A lone phenylalanine sits in a loop at one edge of this binding site, beside helices rich in leucine. The target is an anti-sigma factor antagonist from Streptomyces, and the binder is an antibody Fv. All structures and binding changes here are a computer's predictions, not laboratory observations.

Target sequence: MPDRALVVTADHSPSGAVVLRLKGVLDHLTAARFRRTVEEIPLRAESPLVLDMSRLSFCDSVGLTELLLAHRRARTASTSVLLVGVSRELGHLLELTGVDRVLTAGEGPVGGPGDGSRPARE

Starting Fv: VH: QVQLQQSGPRLVRPSQTLSLTCAISGDSVGGGLRLYSWIRQSPSRGLEWLGRTDSLFGPFNKYAVSVESRITVNPDTSRNQFTLQLNSVTPEDTALYYCARRELGSSDKRDQFYWGQGTLVTVSS VL: QSALTQPASVSGSPGQSITISCTGTSSDVGSYGYVHWYQQHPDKAPKVLLYEDSKRPSGVSSRFSGSKSGNTASLTISGLQAEDQADYHCQSTLSGGLDVFGGGTKLTVL

The predicted pose of the binder on its target:
Amino acid sequence: MPDRALVVTADHSPSGAVVLRLKGVLDHLTAARFRRTVEEIPLRAESPLVLDMSRLSFCDSVGLTELLLAHRRARTASTSVLLVGVSRELGHLLELTGVDRVLTAGEGPVGGPGDGSRPARE
Amino acid sequence: QVQLQQSGPRLVRPSQTLSLTCAISGDSVGGGLRLYSWIRQSPSRGLEWLGRTDSLFGPFNKYAVSVESRITVNPDTSRNQFTLQLNSVTPEDTALYYCARRELGSSDKRDQFYWGQGTLVTVSS
Amino acid sequence: QSALTQPASVSGSPGQSITISCTGTSSDVGSYGYVHWYQQHPDKAPKVLLYEDSKRPSGVSSRFSGSKSGNTASLTISGLQAEDQADYHCQSTLSGGLDVFGGGTKLTVL
């Protein structure tokens, strides 16, 4: 399986939330592409930036740094970052580093798709 | 080639602070994320994980509930080492203390693990 | 209390396969929890045999394999050798990123 670039696609919900869908690898080679994409998103207060991680196959320490930078930018815009579709491997990495404490401060509901409505429930 | 070398006192009096240092040698600078842990071992408790820090995100350390009010683990990247401080020790803190490092791999590389030699610390008057 | 449960001892003859269990709760062994296995010879630091349930670091024999089903992780040692006589510990990262060790298993090679 070839080593992957990062593909980021943006979906805009009717509510004003933006969903970035990540596919491939988030690391030192792809970090700049991700950062530029996030910087181009017009962030609005109270409209979260949703990062769909379900197709992200790898994320290292540089990738974690980029997630924290996106979080800081969202907080400056009076909004938050919400991670959805976190793999077992990525979830483990977040917990090992304690980054889950920072990103879970704006914790969202159980996995929601890109329409911004209610996640599947009980 | 990477070696973890522990240093610190072998005897500490009750109510004092236990301080241990773990120095890393044979390592190249840079590279991936490194997780640093302190673990202790005693006949009555077996192996007991105390806490973890990392090379990049240290303010988010995780600590065992049993010691969280008394423990600090600090990386010192300038000296290529990390430290343990355990405040207000009692004789129940007598144990063989280990430092350990996990270097996370990449999509194509396995993680690497290293352990210090162990330091037996006795807490008594 | 989230101690992982291991049998206190197991034994086997050279050439046989043996399995050591490590049982926890869903927060100990399930969800984002990963189980690691350590071998410890007398007066030595533990050595990682397996991490993240079944991955082997470089230099660890393929005779060591791991699996997990429900809340129980298993270490299997095939082709048992005299040098395998040691203590074996499981460790889990609990949900929330806290680690816990099992009580350890003494393996005797008969």

Numbering runs sequentially along each chain, following no antibody scheme. Every substitution is in the binder, and each mutant is compared with its parent, the best design so far.

At the start, heavy-chain Phe57 and Phe60 cover a largely nonpolar target patch that includes Leu64, Leu68, Val99 and Val102. Heavy-chain Arg52 hydrogen-bonds to the backbone of target Leu96, and heavy-chain Ser107 meets that lone target phenylalanine, Phe58. The light chain lies against target Arg88, His92 and Glu95.

What happens with heavy-chain D54L and light-chain S31D?

The pair is predicted to strengthen binding and becomes the parent. Heavy-chain Asp54 only grazes target Thr97, whereas leucine packs against it, plausibly suiting this nonpolar area better than a charge does. Light-chain position 31 keeps its backbone hydrogen bond to target Arg88, whose charge may also favor aspartate. Elsewhere, heavy-chain Gly105 gains a backbone bond to target Ser61.

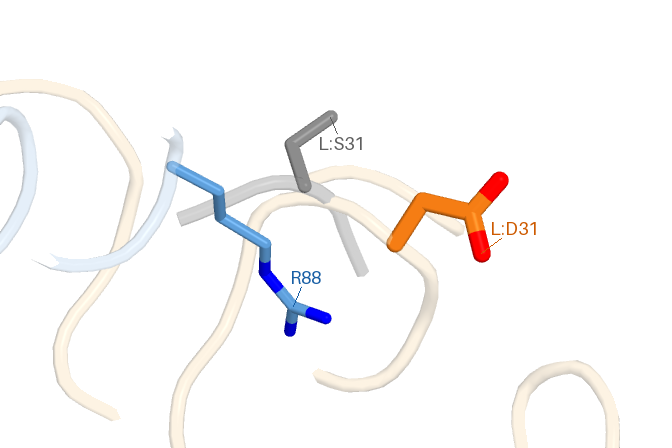
Light-chain S31D beside target Arg88, with the old binder overlaid on the new pose, the old side chain gray, the new one orange and the target blue. Here and below, any dashes link polar atoms that lie close in one sampled model; the discussion ignores those that don't recur across predictions.

How does heavy-chain S107T fare with light-chain D31S/G33S?

Predicted affinity is far lower. Heavy-chain Ser107 touches target Phe58 and makes a backbone hydrogen bond with Asp60, and threonine keeps neither contact. The binder shifts, and the backbone bond of light-chain position 31 moves from target Arg88 to Glu95. Losing the CDR-H3 foothold may contribute.

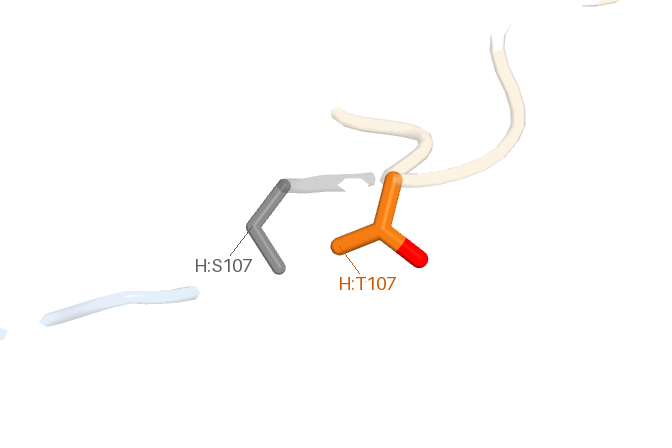
Heavy-chain S107T, with the old binder overlaid on the new pose.

What about heavy-chain G105R with light-chain Y34F/E52R?

This mutant comes out far behind in the prediction. Heavy-chain position 105 loses its backbone bond to target Ser61, and light-chain position 52 loses its hydrogen bond to target His92. Light-chain Phe34 retains the tyrosine's packing. Neither arginine finds a firm partner in the shifted pose, suggesting that their bulk and charge are poorly accommodated.

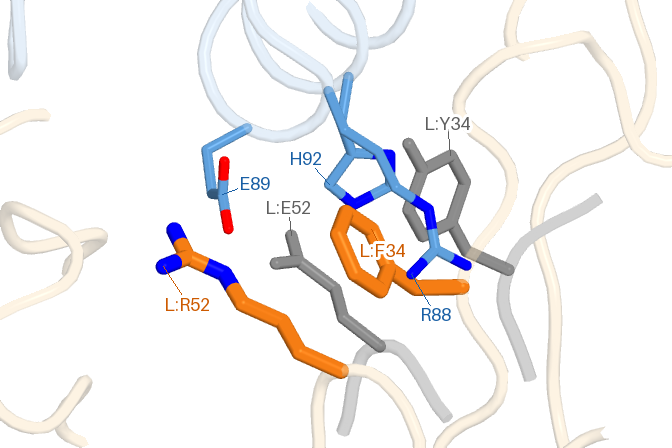
Light-chain Y34F/E52R near target Arg88, Glu89 and His92, with the old binder overlaid on the new pose.

What do heavy-chain G105P and light-chain Y32S do?

Predicted binding is about the same, so the parent stays. Proline preserves backbone bonding to target Ser61, so glycine's flexibility seems unnecessary. Light-chain Ser32 gives up the tyrosine's contact with target Arg118, and light-chain Glu52 loses its bond to target His92 as the pose moves.

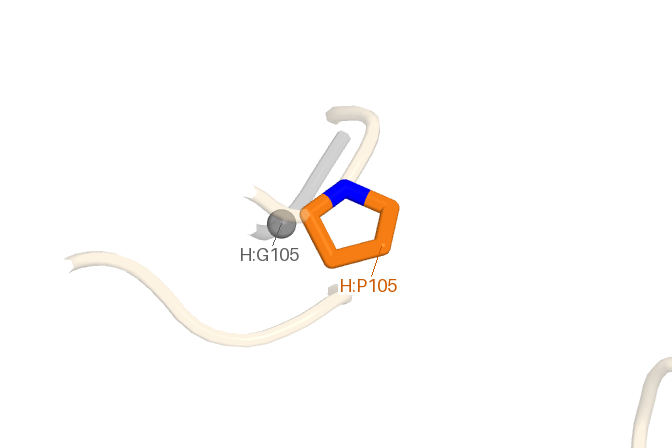
A close view of heavy-chain G105P.

How does heavy-chain P59Y/R102K/G105S compare?

It is predicted to impair binding severely, and the mutant cannot be placed reliably on the target. In the parent, heavy-chain Pro59 and Arg102 only brush target Arg101 and Leu96, while heavy-chain Gly105 bonds to target Ser61. These contacts do not explain so large a loss.

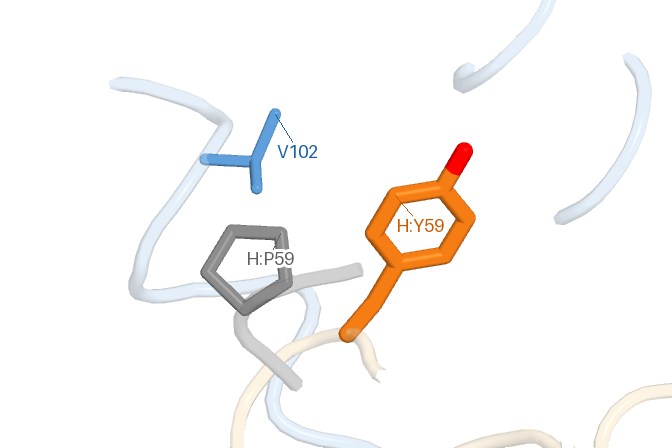
Heavy-chain P59Y near target Val102, overlaid on the parent's pose.

What follows from heavy-chain L54V/F60W/N61L?

The modelled interface deteriorates sharply. Valine still touches target Thr97, but tryptophan keeps Leu68 and Val102 while losing the phenylalanine's contacts with Gly98 and Val99. Heavy-chain position 61 loses its backbone bond to target Arg101, and CDR-H3 bonds to target Asp60 and Ser61 disappear. The larger ring may displace the binder, though its effect is not isolated.

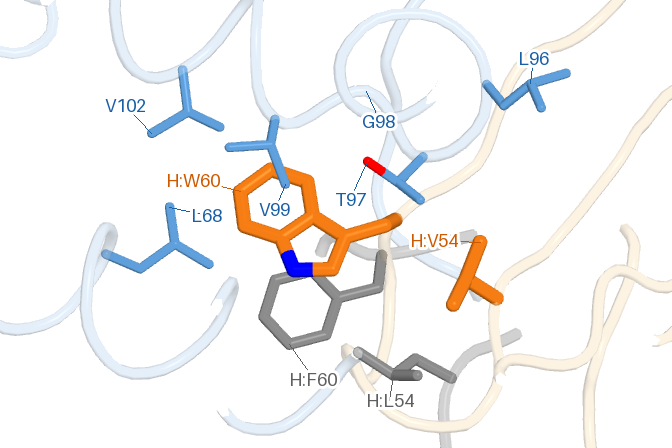
Heavy-chain L54V/F60W among target Leu68, Thr97, Gly98, Val99 and Val102.

And heavy-chain F60E/S107D with light-chain Y32H?

These are predicted to weaken binding greatly, leaving no dependable pose. Judging from the parent, glutamate brings charge to the nonpolar patch around target Val99, and aspartate puts an acid near target Asp60. Either could be costly, and the light-chain tyrosine that meets target Arg118 is also gone.

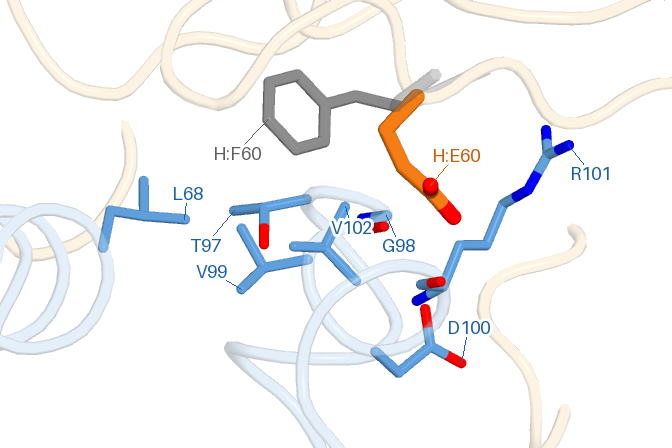
Heavy-chain F60E near target Leu68, Val99, Asp100 and Val102, overlaid on the parent's pose.

What if heavy-chain F60L accompanies light-chain Y32W/T93D?

Predicted affinity falls steeply, and the binder's placement is uncertain. Leucine is nonpolar but may not span target Leu68, Val99 and Val102 as the ring does. The light-chain substitutions alter residues that rest on target Arg118 and His92, so they could share the blame.

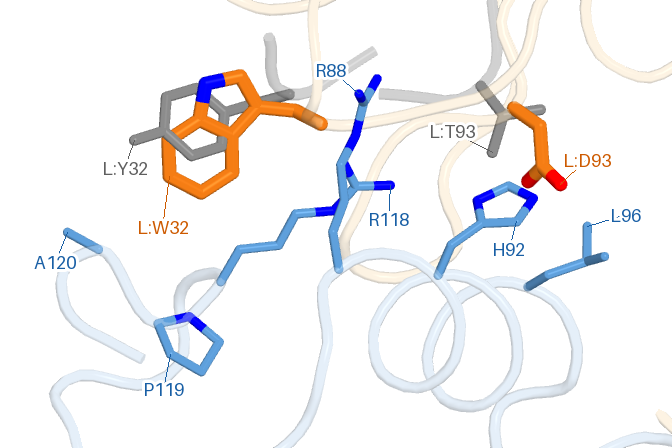
Light-chain Y32W/T93D near target Arg88, His92, Leu96 and Arg118, overlaid on the parent's pose.

Where does heavy-chain L54F/G105A/S107V land?

It comes out roughly level in the prediction and is not kept. Phenylalanine holds target Thr97 and adds Val99, alanine retains the backbone bond to Ser61, and valine keeps both Phe58 and Asp60. Bonds made through the backbone can evidently survive a change of side chain.

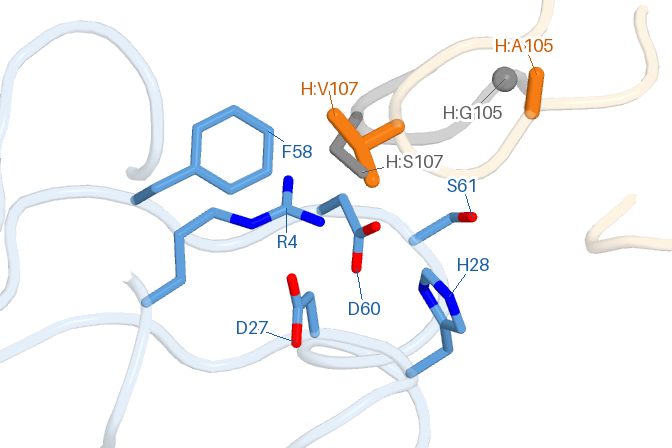
Heavy-chain G105A/S107V beside target Phe58, Asp60 and Ser61.

What is the effect of heavy-chain R52N with light-chain Y32F?

Binding is predicted to be much weaker, with no trustworthy pose. Asparagine is probably too short to reproduce the packing and hydrogen bond that heavy-chain Arg52 makes with target Leu96. The light-chain substitution looks milder, removing only a hydroxyl from the ring beside target Arg118.

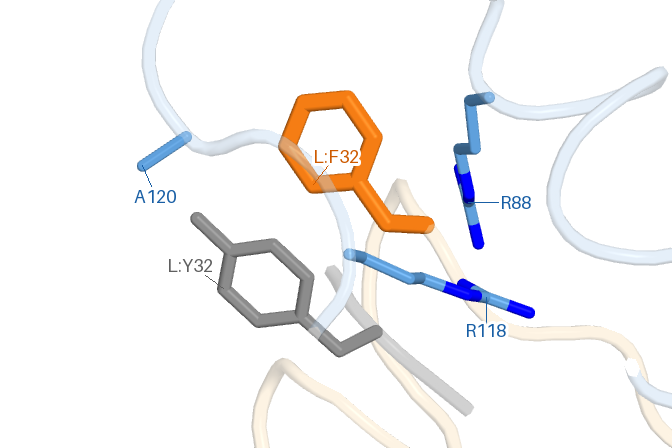
Light-chain Y32F near target Arg88, Arg118 and Ala120, overlaid on the parent's pose.

How about heavy-chain L54T with light-chain G33S/Y34A?

The mutant comes out behind in the prediction. Threonine still meets target Thr97, but in the altered pose both light-chain positions let go of target Arg88, losing a backbone bond and the tyrosine's packing. Alanine keeps only target His92, and this thinner coverage may account for the decline.

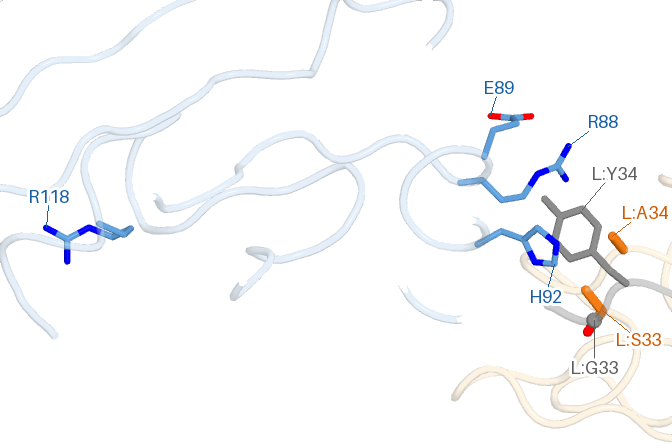
Light-chain G33S/Y34A with target Arg88, Glu89, His92 and Arg118.

What comes of heavy-chain R52T with light-chain Y32R?

Predicted affinity is much lower, and no clear binding arrangement emerges. Threonine, like asparagine, probably cannot reach the backbone of target Leu96. Light-chain Arg32 also puts a positive charge where tyrosine lies against target Arg118, so repulsion may add to the loss.

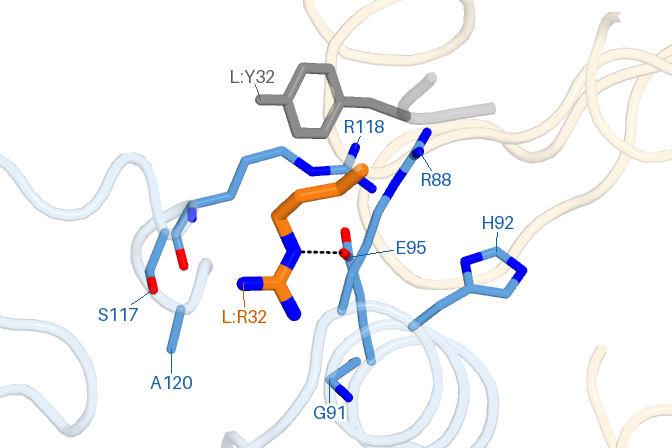
Light-chain Y32R among target Arg88, His92, Glu95 and Arg118.

How do heavy-chain L35V/F60L and light-chain G96L perform?

They are predicted to impair binding heavily, and the pose is unresolved. The heavy-chain substitutions shrink side chains that cover target Leu96, Thr97 and the Val99 patch. The light-chain substitution adds bulk where glycine's backbone bonds to target Glu95. Both gaps and crowding are plausible.

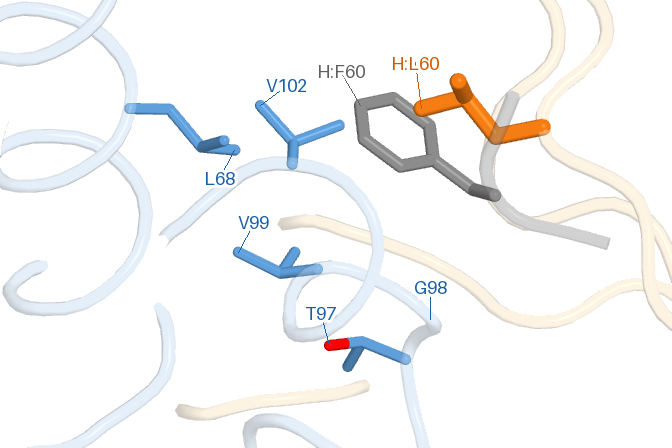
Heavy-chain F60L near target Leu68, Val99 and Val102, overlaid on the parent's pose.

What does heavy-chain L33T/F60S bring?

It falls far behind in the prediction, without a reliable placement. Heavy-chain Leu33 rests on target Ser61 and Leu64 in the parent, and heavy-chain Phe60 on the patch around target Val99. Small polar replacements probably leave these surfaces poorly covered.

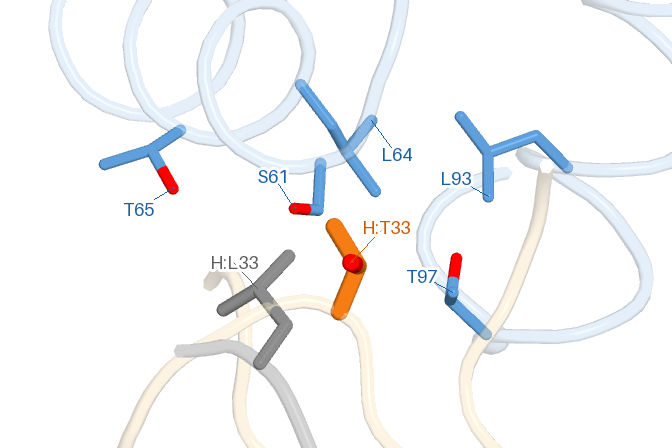
Heavy-chain L33T near target Ser61, Leu64 and Leu93, overlaid on the parent's pose.

What happens with heavy-chain G58P/G105P/S107R?

The modelled interface improves, and this mutant becomes the parent. Arginine keeps serine's contacts with target Phe58 and Asp60, adding packing on His28 and a salt bridge to Asp27, despite nearby target Arg4. Heavy-chain Pro105 maintains backbone bonding to target Ser61. Heavy-chain Pro58, like the glycine before it, makes no lasting contact, though both prolines may stiffen their loops.

The binder also repositions. Heavy-chain Arg52 moves its hydrogen bond to the backbone of target Thr97, CDR-H2 gains contacts with target His71 and Arg72, and heavy-chain Leu35 leaves target Leu96 and Thr97. No single substitution can take the credit.

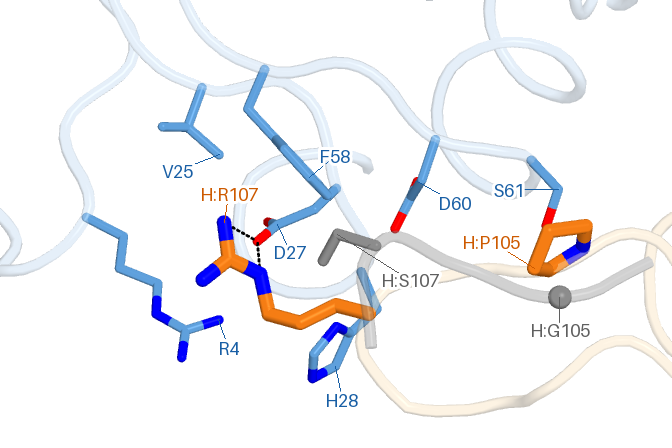
Heavy-chain G105P/S107R near target Asp27, His28, Phe58, Asp60 and Ser61, with the old binder overlaid on the new pose.

How does heavy-chain S106T do with light-chain G33S?

Predicted affinity is lower. Threonine trades serine's contact with target Asp60 for one with Val62, while light-chain Ser33 merely skims target Glu95, where glycine has no stable contact. As the pose shifts, light-chain Tyr34 loses its bond to target Glu95 and its packing on Leu96, which may outweigh contacts gained elsewhere.

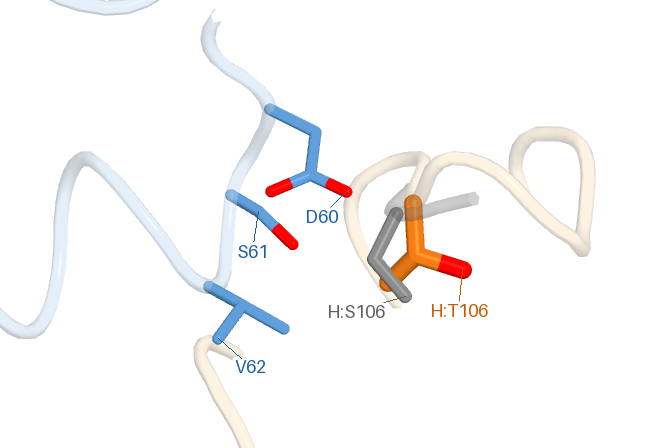
Heavy-chain S106T beside target Asp60, Ser61 and Val62.

What about heavy-chain R107A with light-chain L98I?

Predicted binding is essentially unchanged, and the parent is retained. Alanine loses target Asp27 and His28 but keeps Phe58 and the backbone bond to Asp60. Neither residue at light-chain position 98 steadily touches the target. The salt bridge therefore seems to offer little net benefit, perhaps because repulsion from target Arg4 offsets it.

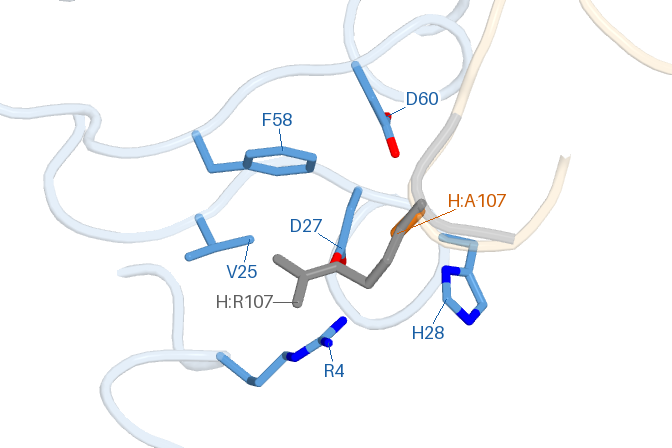
Heavy-chain R107A with target Arg4, Asp27, His28, Phe58 and Asp60.

The best design overall carries heavy-chain D54L/G58P/G105P/S107R and light-chain S31D. It is predicted to bind far better than the starting Fv, and its interface is modelled with confidence.

Final Fv: VH: QVQLQQSGPRLVRPSQTLSLTCAISGDSVGGGLRLYSWIRQSPSRGLEWLGRTLSLFPPFNKYAVSVESRITVNPDTSRNQFTLQLNSVTPEDTALYYCARRELPSRDKRDQFYWGQGTLVTVSS VL: QSALTQPASVSGSPGQSITISCTGTSSDVGDYGYVHWYQQHPDKAPKVLLYEDSKRPSGVSSRFSGSKSGNTASLTISGLQAEDQADYHCQSTLSGGLDVFGGGTKLTVL

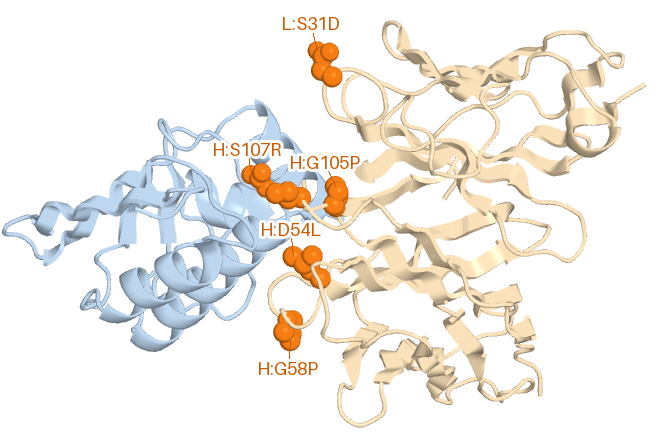
The final complex, with the target pale blue, the binder pale orange and side chains that differ from the start as orange spheres.

So what does this target want from a binder?

The predictions favor substantial nonpolar side chains in CDR-H2: heavy-chain Phe57 and Phe60 around target Leu68, and leucine or phenylalanine at heavy-chain position 54 against target Thr97. They also favor heavy-chain Arg52, long enough to reach the target backbone. Every mutant replacing heavy-chain Arg52 or Phe60 is predicted to be far worse, although each carries other substitutions too.

In CDR-H3, the predictions favor backbone bonds to target Asp60 and Ser61, with packing on Phe58. Glycine, alanine or proline fits heavy-chain position 105, and serine, valine, alanine or arginine fits position 107. Light-chain Tyr34 and Glu52 supply hydrogen bonds and packing around target His92, Glu95 and Leu96. Combinations that put polar groups on the nonpolar patch, dislodge CDR-H3 or include light-chain G33S are best avoided on this modelled evidence.